User: The target is an archaeal Hsp20 family protein.

Target sequence: MDHFYFYIEKRKKESGMDAHLLEEADFSCEEHGVARPNVYERKEANRYHYLIELDGVKRKKDIDVSLEAGDVLNITAKPSLQVIYRSLSGNIPIKEYRARIQIPMDVDAEDIGAEFKKKEEMLHITVQKPKKAKEIEVK

Starting minibinder: GKRPLNPDEGYEHLVHPVLESADGRELDRQESPRTFDTSTEARLYGFAVVFDLSARTGVPVAEETRRSYEVFMRRLARQ

Co-folded model of the target and the binder:
């Protein structure tokens, strides 16, 4: 049966770059002040872009980005000032952001760029798509 | 300073209602006449449009979209 649905295209006003919400933020801090930030993705022909909102993070030295198993980005970041998430049930202090981003393919760390946009409090990660397949040795 | 996080700051949201066939082909796609400052406004518009289209045409809203509406409205009532 035919059906209606909709989707939302989220794009940054300043860049003109269109990005869609990949992961919605979760501030229900099961581990006392650990939150999942908003993560946006834009796919291009030769690369992926990830935008991570790190409100309250002031210094790039407080951000850690690592690549796990070639296909998972792990991000942790600590705000420099107390950041309070305002909810209907009260205010929730945020002590740390944690995000895991599954990349659709294996990449090397050299194919990943990361830039902290300090004024926007945004982490911008680029992932270049590999042009050459990696061979897996059969033992 | 204890400013709440605002994940919509600096972004705009464009809504795309879609008519999809039973076999998954896109039959029609619309674009909202304006952008929205928040995801909440965008979602309210999106649900309103697809329910209105459904009522006018007799074509149902996708089951997943109906479930999303219920969750969204429940969360909105808590705020």
């Amino acid at each position: 049966m035919d059906h209606f649905y909709f989707y939302i295209e989220k794009r940054k006003k300043e860049s003109g770059m269109d990005a869609h919400l990949l992961e919605e933020a979760d501030f229900s801090c099961e581990e006392h002040g650990v939150a999942r930030p908003n993560v946006y993705e834009r796919k291009e022909a030769n690369r992926y872009h990830y935008l991570i909102e790190l409100d309250g993070v002031k210094r790039k030295k407080d951000i850690d980005v690592s690549l796990e198993a070639g296909d998972v980005l792990n991000i942790t970041a600590k705000p420099s000032l107390q950041v309070i998430y305002r909810s209907l049930s009260g205010n929730i202090p945020i002590k740390e952001y944690r995000a895991r981003i599954q990349i659709p393919m294996d990449v090397d760390a050299e194919d990943i760029g990361a830039e902290f946009k300090k004024k926007e409090e945004m982490l911008h990660i680029t992932v270049q798509k590999p042009k050459k397949a990696k061979e897996i040795e059969v033992k | 300073g204890k400013r709440p996080l605002n994940p919509d700051e600096g972004y705009e949201h464009l809504v795309h209602p879609v008519l999809e066939s039973a076999d998954g082909r896109e039959l029609d796609r619309q674009e909202s006449p304006r952008t929205f400052d928040t995801s909440t406004e965008a979602r309210l518009y999106g649900f309103a449009v697809v329910f209105d289209l459904s009522a006018r045409t007799g074509v149902p809203v996708a089951e997943e979209t109906r479930r999303s509406y219920e969750v969204f409205m429940r969360r909105l009532a808590r705020q």

Reply: All structures and outcomes here are computed predictions, not laboratory measurements.

User: How do the binder mutations lysine 2 to tryptophan, glutamate 12 to aspartate, proline 17 to isoleucine and serine 39 to glutamate affect complex formation?

Reply: It is predicted to be favoured, and this mutant becomes the parent sequence. Lys2 has no stable contact, whereas Trp2 lies against target Tyr40, Glu41, Arg42, His49, Tyr50 and Leu51, a patch suited to a broad ring. Glu39 gains a hydrogen bond to target Asn38, Asp12 loses the salt bridge to target Arg11, and position 17 stays peripheral. The binder also repositions, and no single mutation can take the credit.

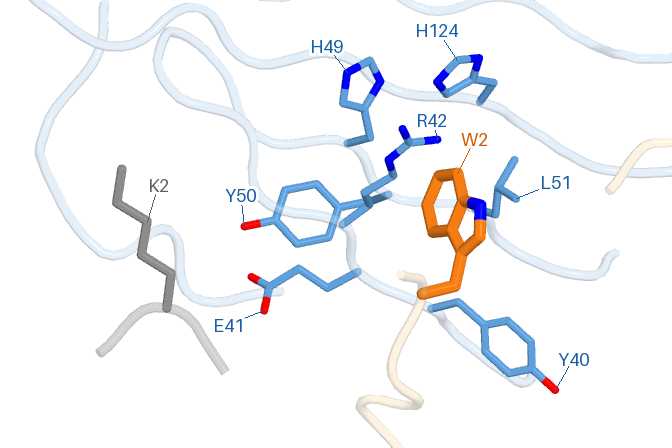
Lysine 2 to tryptophan near target Tyr40, Tyr50 and Leu51, with the old binder overlaid on the new pose (old side chain gray, new orange, target blue). The close-ups each come from a single predicted structure, whose polar contacts are dashed; the text goes by what most predictions agree on, which may be fewer bonds.

User: Would predicted binding suffer with arginine 3 to glutamine and alanine 42 to serine?

Reply: No, it is predicted to hold steady, so the parent stays. Gln3 gives up a salt bridge to target Glu41 but keeps their backbone hydrogen bond and avoids a like charge near target Lys43. Ser42 touches target Ile8 as alanine does.

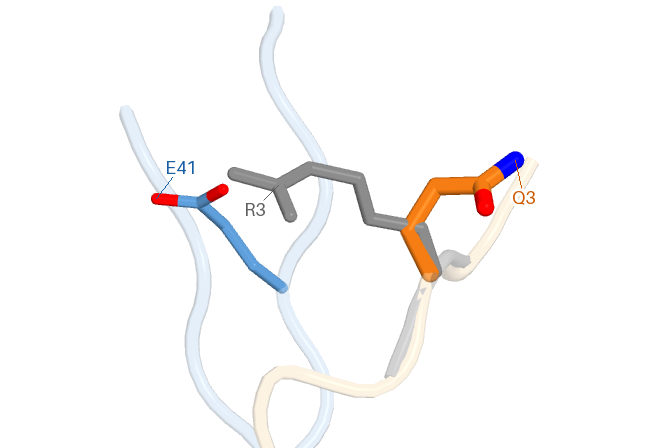
Arginine 3 to glutamine beside target Glu41.

User: True or false: histidine 13 to phenylalanine weakens modelled binding.

Reply: False, predicted binding strengthens, and the mutation is kept. Both rings, on the binder's first strand, rest against target Ile8 and Lys10. The more hydrophobic phenylalanine probably suits isoleucine and lysine's carbon chain better. Elsewhere, binder Glu64 gains a hydrogen bond to the backbone of target Ile84.

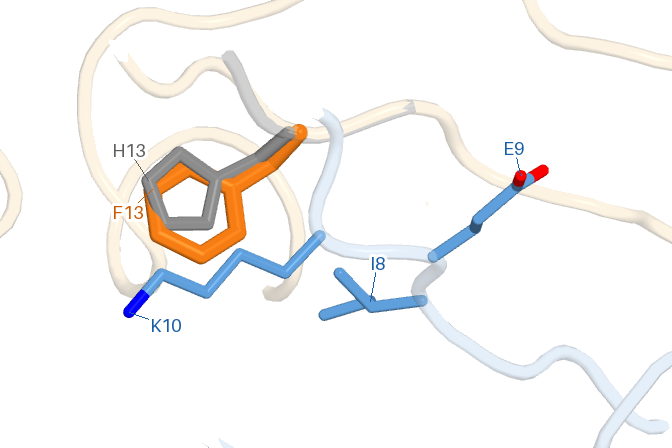
Histidine 13 to phenylalanine beside target Ile8, Glu9 and Lys10.

User: Which is predicted to bind more tightly, the parent or an arginine 78 to alanine mutant?

Reply: The parent is predicted to, and it stays. From the binder's second helix, Arg78 reaches target Lys117 and forms a salt bridge with target Glu120. Alanine only touches Glu120, suggesting that it is too short for this site.

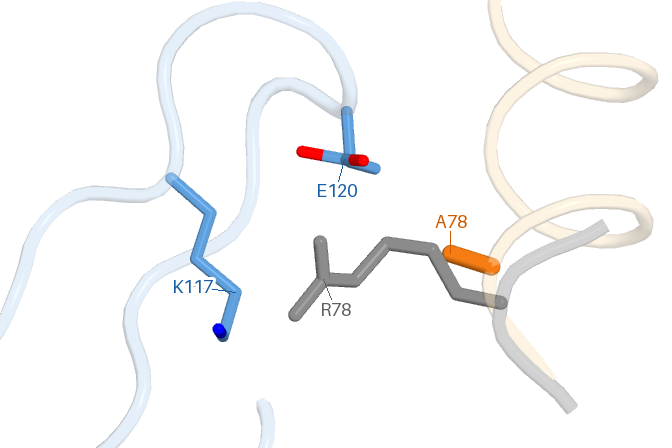
Arginine 78 to alanine near target Lys117 and Glu120.

User: Are aspartate 8 to tyrosine and valine 18 to tyrosine expected to make the binder stickier?

Reply: No, it is predicted to be far less sticky, so both are dropped. In its loop, Tyr8 trades a salt bridge with target Lys10 for hydrogen bonds and packing. On the first strand, Tyr18 keeps target Tyr5 but loses target Tyr7, as does binder Arg29. The larger ring may disrupt this cluster, though either mutation could be responsible.

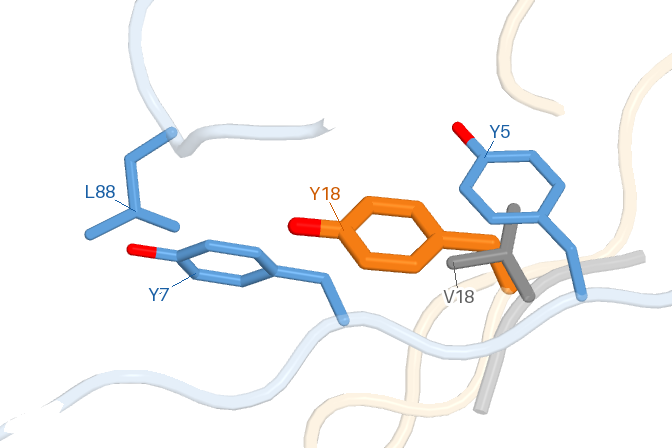
Valine 18 to tyrosine near target Tyr5, Tyr7 and Leu88.

User: Should I expect a boost from leucine 5 to glutamine, glutamate 20 to aspartate, arginine 67 to glutamine and arginine 75 to leucine?

Reply: No, expect a steep decline in predicted binding, so the parent stands. Gln5 loses leucine's hold on target Val39, Glu41 and Tyr50. Leu75, in the second helix, cannot replace arginine's salt bridges to target Glu53 and Asp55. The shorter Asp20 loses a side-chain hydrogen bond to target His3, while position 67 has little contact to lose. The binder shifts, and several losses may contribute.

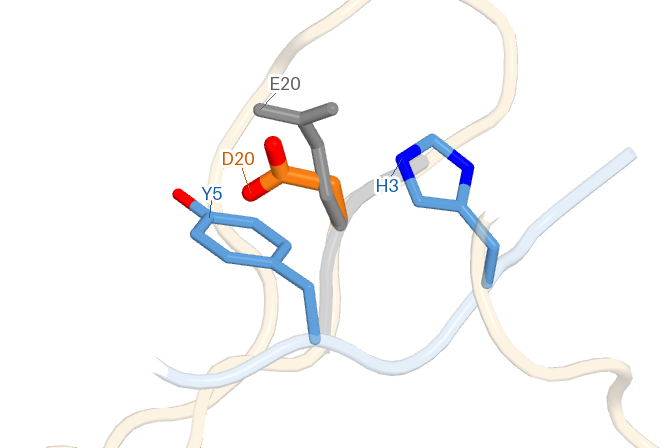
Glutamate 20 to aspartate near target His3 and Tyr5, with the old binder overlaid on the new pose.

User: What happens to complex formation with valine 15 to glycine, valine 59 to leucine, proline 60 to leucine and glutamate 64 to phenylalanine?

Reply: It is predicted to be strongly disfavoured, and none is kept. Gly15 loses valine's contact with target Phe6, and glycine generally destabilizes strands. Phe64 meets target Tyr5 but forfeits the salt bridge to target Arg86. In the loop, Leu59 loses target His3, while Leu60 keeps proline's contacts.

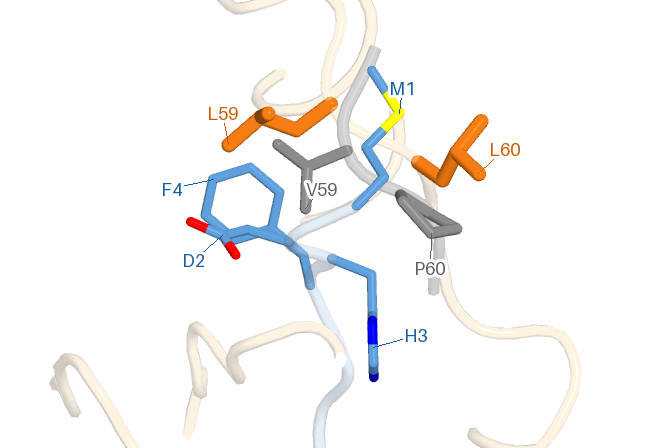
Proline 60 to leucine and valine 59 to leucine beside target Met1 through Phe4, with the old binder overlaid on the new pose.

User: Would glutamate 41 to alanine hurt computed binding?

Reply: Yes, binding is predicted to suffer, so the parent stays. Neither residue at this first-helix position holds a contact with the target. Binder Glu64 loses its hydrogen bond to target Ile84, but local contacts offer no explanation.

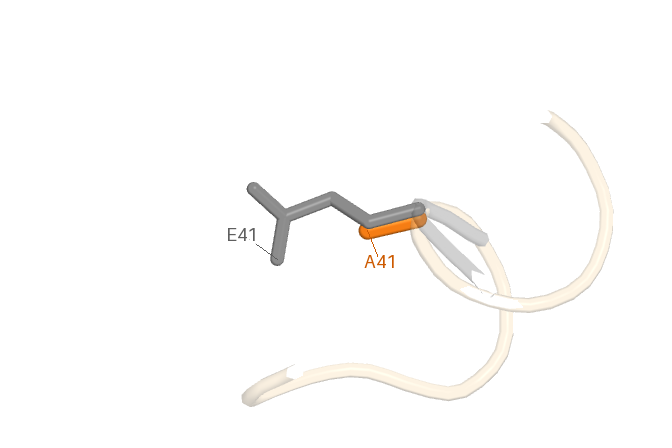
Glutamate 41 to alanine, with no target residue close enough to draw.

User: True or false: phenylalanine 72 to leucine is predicted to make a weaker binder.

Reply: False, predicted binding barely shifts, and the parent is retained. Neither side chain on the second helix engages the target. Target Arg86 switches partners from binder Glu64 to Glu39. The bond to target Ile84 vanishes here too, so its loss alone need not be costly.

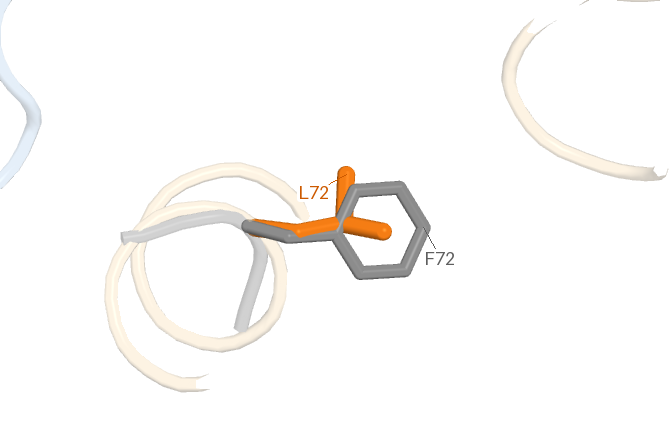
Phenylalanine 72 to leucine, with no target residue close enough to draw.

User: Between serine 54 to isoleucine and the parent, which is expected to bind more tightly?

Reply: The parent, according to the prediction, so it stays. Ser54, in the first helix, only grazes target Phe4. Ile54 makes no lasting contact, and binder Val50 loses target Tyr5, perhaps because the added bulk disturbs local packing.

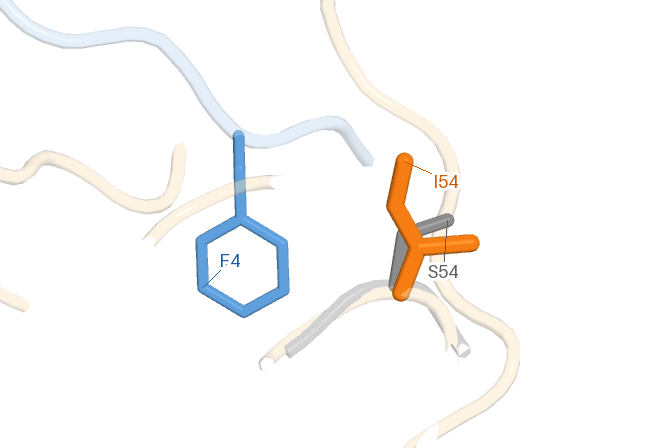
Serine 54 to isoleucine near target Phe4.

User: Are valine 59 to isoleucine and alanine 62 to leucine likely to add stickiness?

Reply: No, the mutant is predicted to be less sticky and is set aside. Both loop residues keep their contacts near the start of the target chain, and Leu62 adds target Tyr5, so the contacts do not explain the decline.

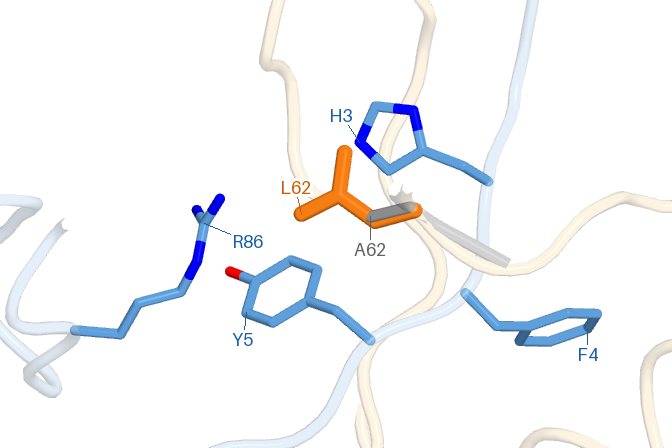
Alanine 62 to leucine near target His3, Phe4, Tyr5 and Arg86.

User: Should I expect tighter binding from arginine 29 to valine, glutamate 39 to arginine, arginine 43 to lysine and valine 71 to alanine?

Reply: No, a decline is predicted, and the parent remains. Val29, on the second strand, loses arginine's hydrogen bond and packing with target Tyr7. Arg39 loses the hydrogen bond to target Asn38, and Ala71 no longer reaches target Glu121. Lys43 still touches target Ile8. The losses plausibly add up.

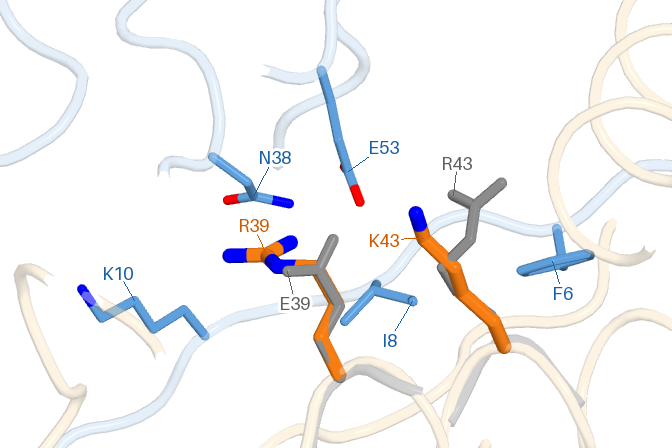
Glutamate 39 to arginine and arginine 43 to lysine near target Ile8, Lys10 and Asn38.

User: How does complex formation respond to aspartate 12 to glutamate and arginine 78 to tyrosine?

Reply: It is predicted to be favoured, making this mutant the parent sequence. The longer Glu12 restores the salt bridge to target Arg11. Tyr78 gives up the salt bridge to target Glu120, but spreads across target Leu51, Lys117, Glu120, Met122 and His124, hydrogen bonding to the last. A ring with a polar tip seems suited to this mixed surface, although either mutation may drive the gain.

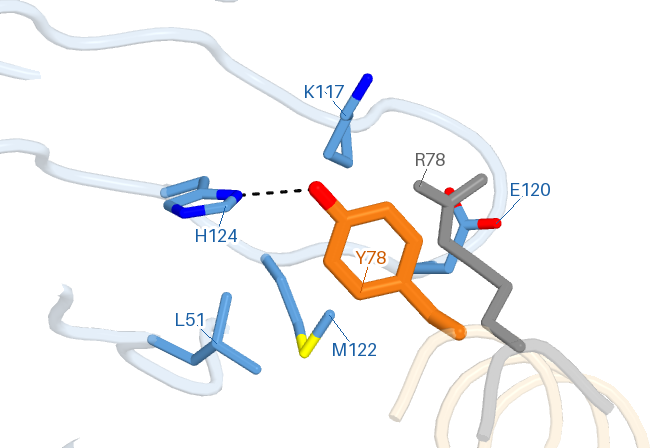
Arginine 78 to tyrosine among target Leu51, Lys117, Glu120, Met122 and His124.

User: With phenylalanine 13 to methionine and arginine 29 to lysine, would predicted binding suffer?

Reply: No, it is expected to hold steady, leaving the parent in place. Met13 still covers target Ile8 and Lys10, and Lys29 still hydrogen bonds to target Tyr7. Similar chemistry apparently suffices.

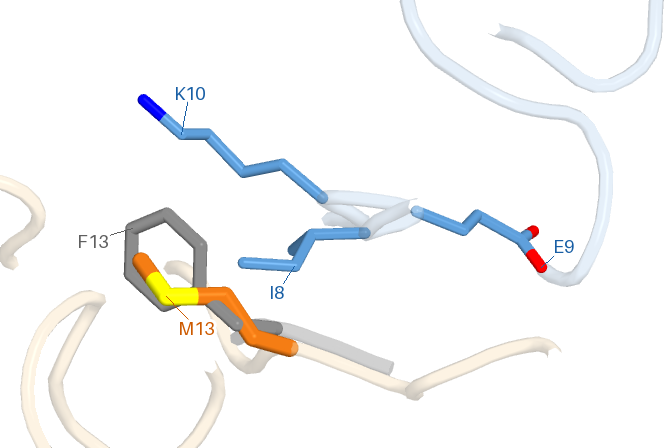
Phenylalanine 13 to methionine beside target Ile8, Glu9 and Lys10.

User: True or false: alanine 62 to aspartate loosens predicted binding.

Reply: False, modelled binding hardly moves, and the parent stays. Asp62 still touches target His3 and bonds to target Phe4 through the backbone, which needs no particular side chain.

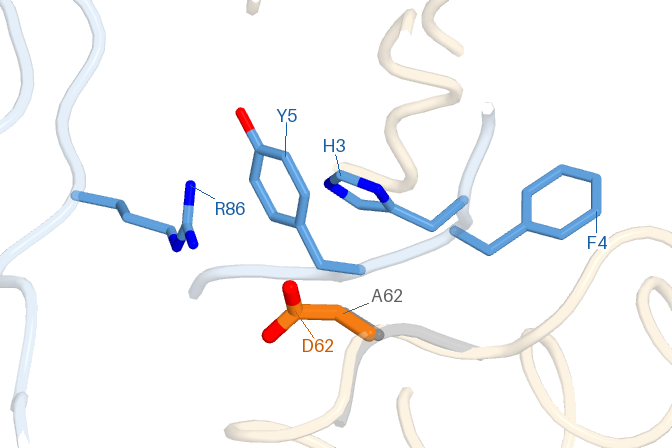
Alanine 62 to aspartate near target His3, Phe4, Tyr5 and Arg86.

User: Which is predicted to bind more tightly, the parent or a mutant with glycine 10 to leucine, glutamate 12 to methionine, arginine 67 to serine and tyrosine 78 to methionine?

Reply: The parent, by a wide predicted margin. Met12 cannot form the salt bridge to target Arg11, and Met78 loses target His124. Leu10 keeps its backbone bond to target Lys13, but binder Asp37 loses its salt bridge there. Position 67 has almost no contact either way. The lost polar pairings are plausible causes, but none is isolated.

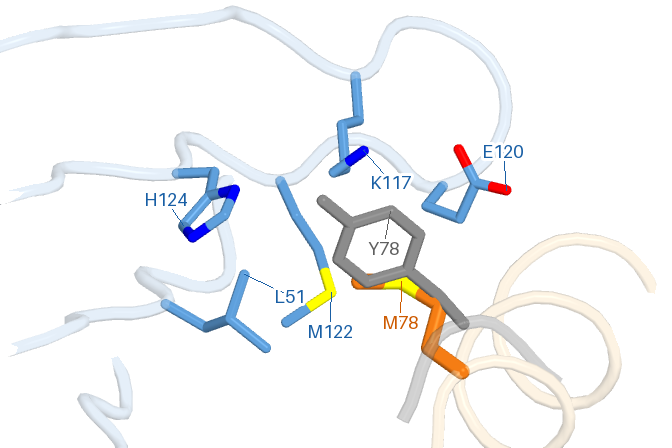
Tyrosine 78 to methionine among target Leu51, Lys117, Glu120, Met122 and His124.

User: Which design is best overall, and what does this target want?

Reply: The best carries Trp2, Phe13, Ile17, Glu39 and Tyr78, and is predicted to bind far better than the start.

Final sequence: GWRPLNPDEGYEFLVHIVLESADGRELDRQESPRTFDTETEARLYGFAVVFDLSARTGVPVAEETRRSYEVFMRRLAYQ

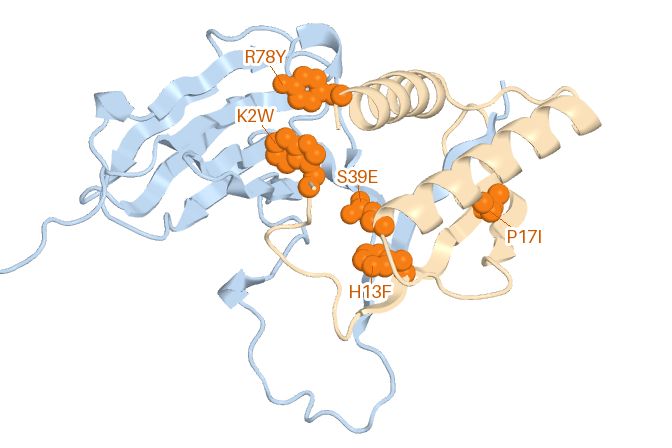
The final complex, with the target pale blue, the binder pale orange and side chains differing from the start as orange spheres.

The predictions favor a binder strand, Glu12 through Glu20, paired backbone to backbone with the target's first strand. It carries hydrophobic phenylalanine or methionine at 13 against target Ile8, and compact valines at 15 and 18 against target Phe6, Tyr5 and Tyr7. Around it, they favor large aromatics at binder positions 2 and 78, leucine at 5, and arginine or lysine at 29. Charges are best matched, with binder Glu12 facing target Arg11 and binder Arg75 facing target Glu53 and Asp55.

They disfavor alanine at binder position 41 or 78 and isoleucine at 54. With less certainty, because the mutations come in groups, they also disfavor glycine at 15, added bulk at 18, 59 or 62, and hydrophobic replacements for those charged partners.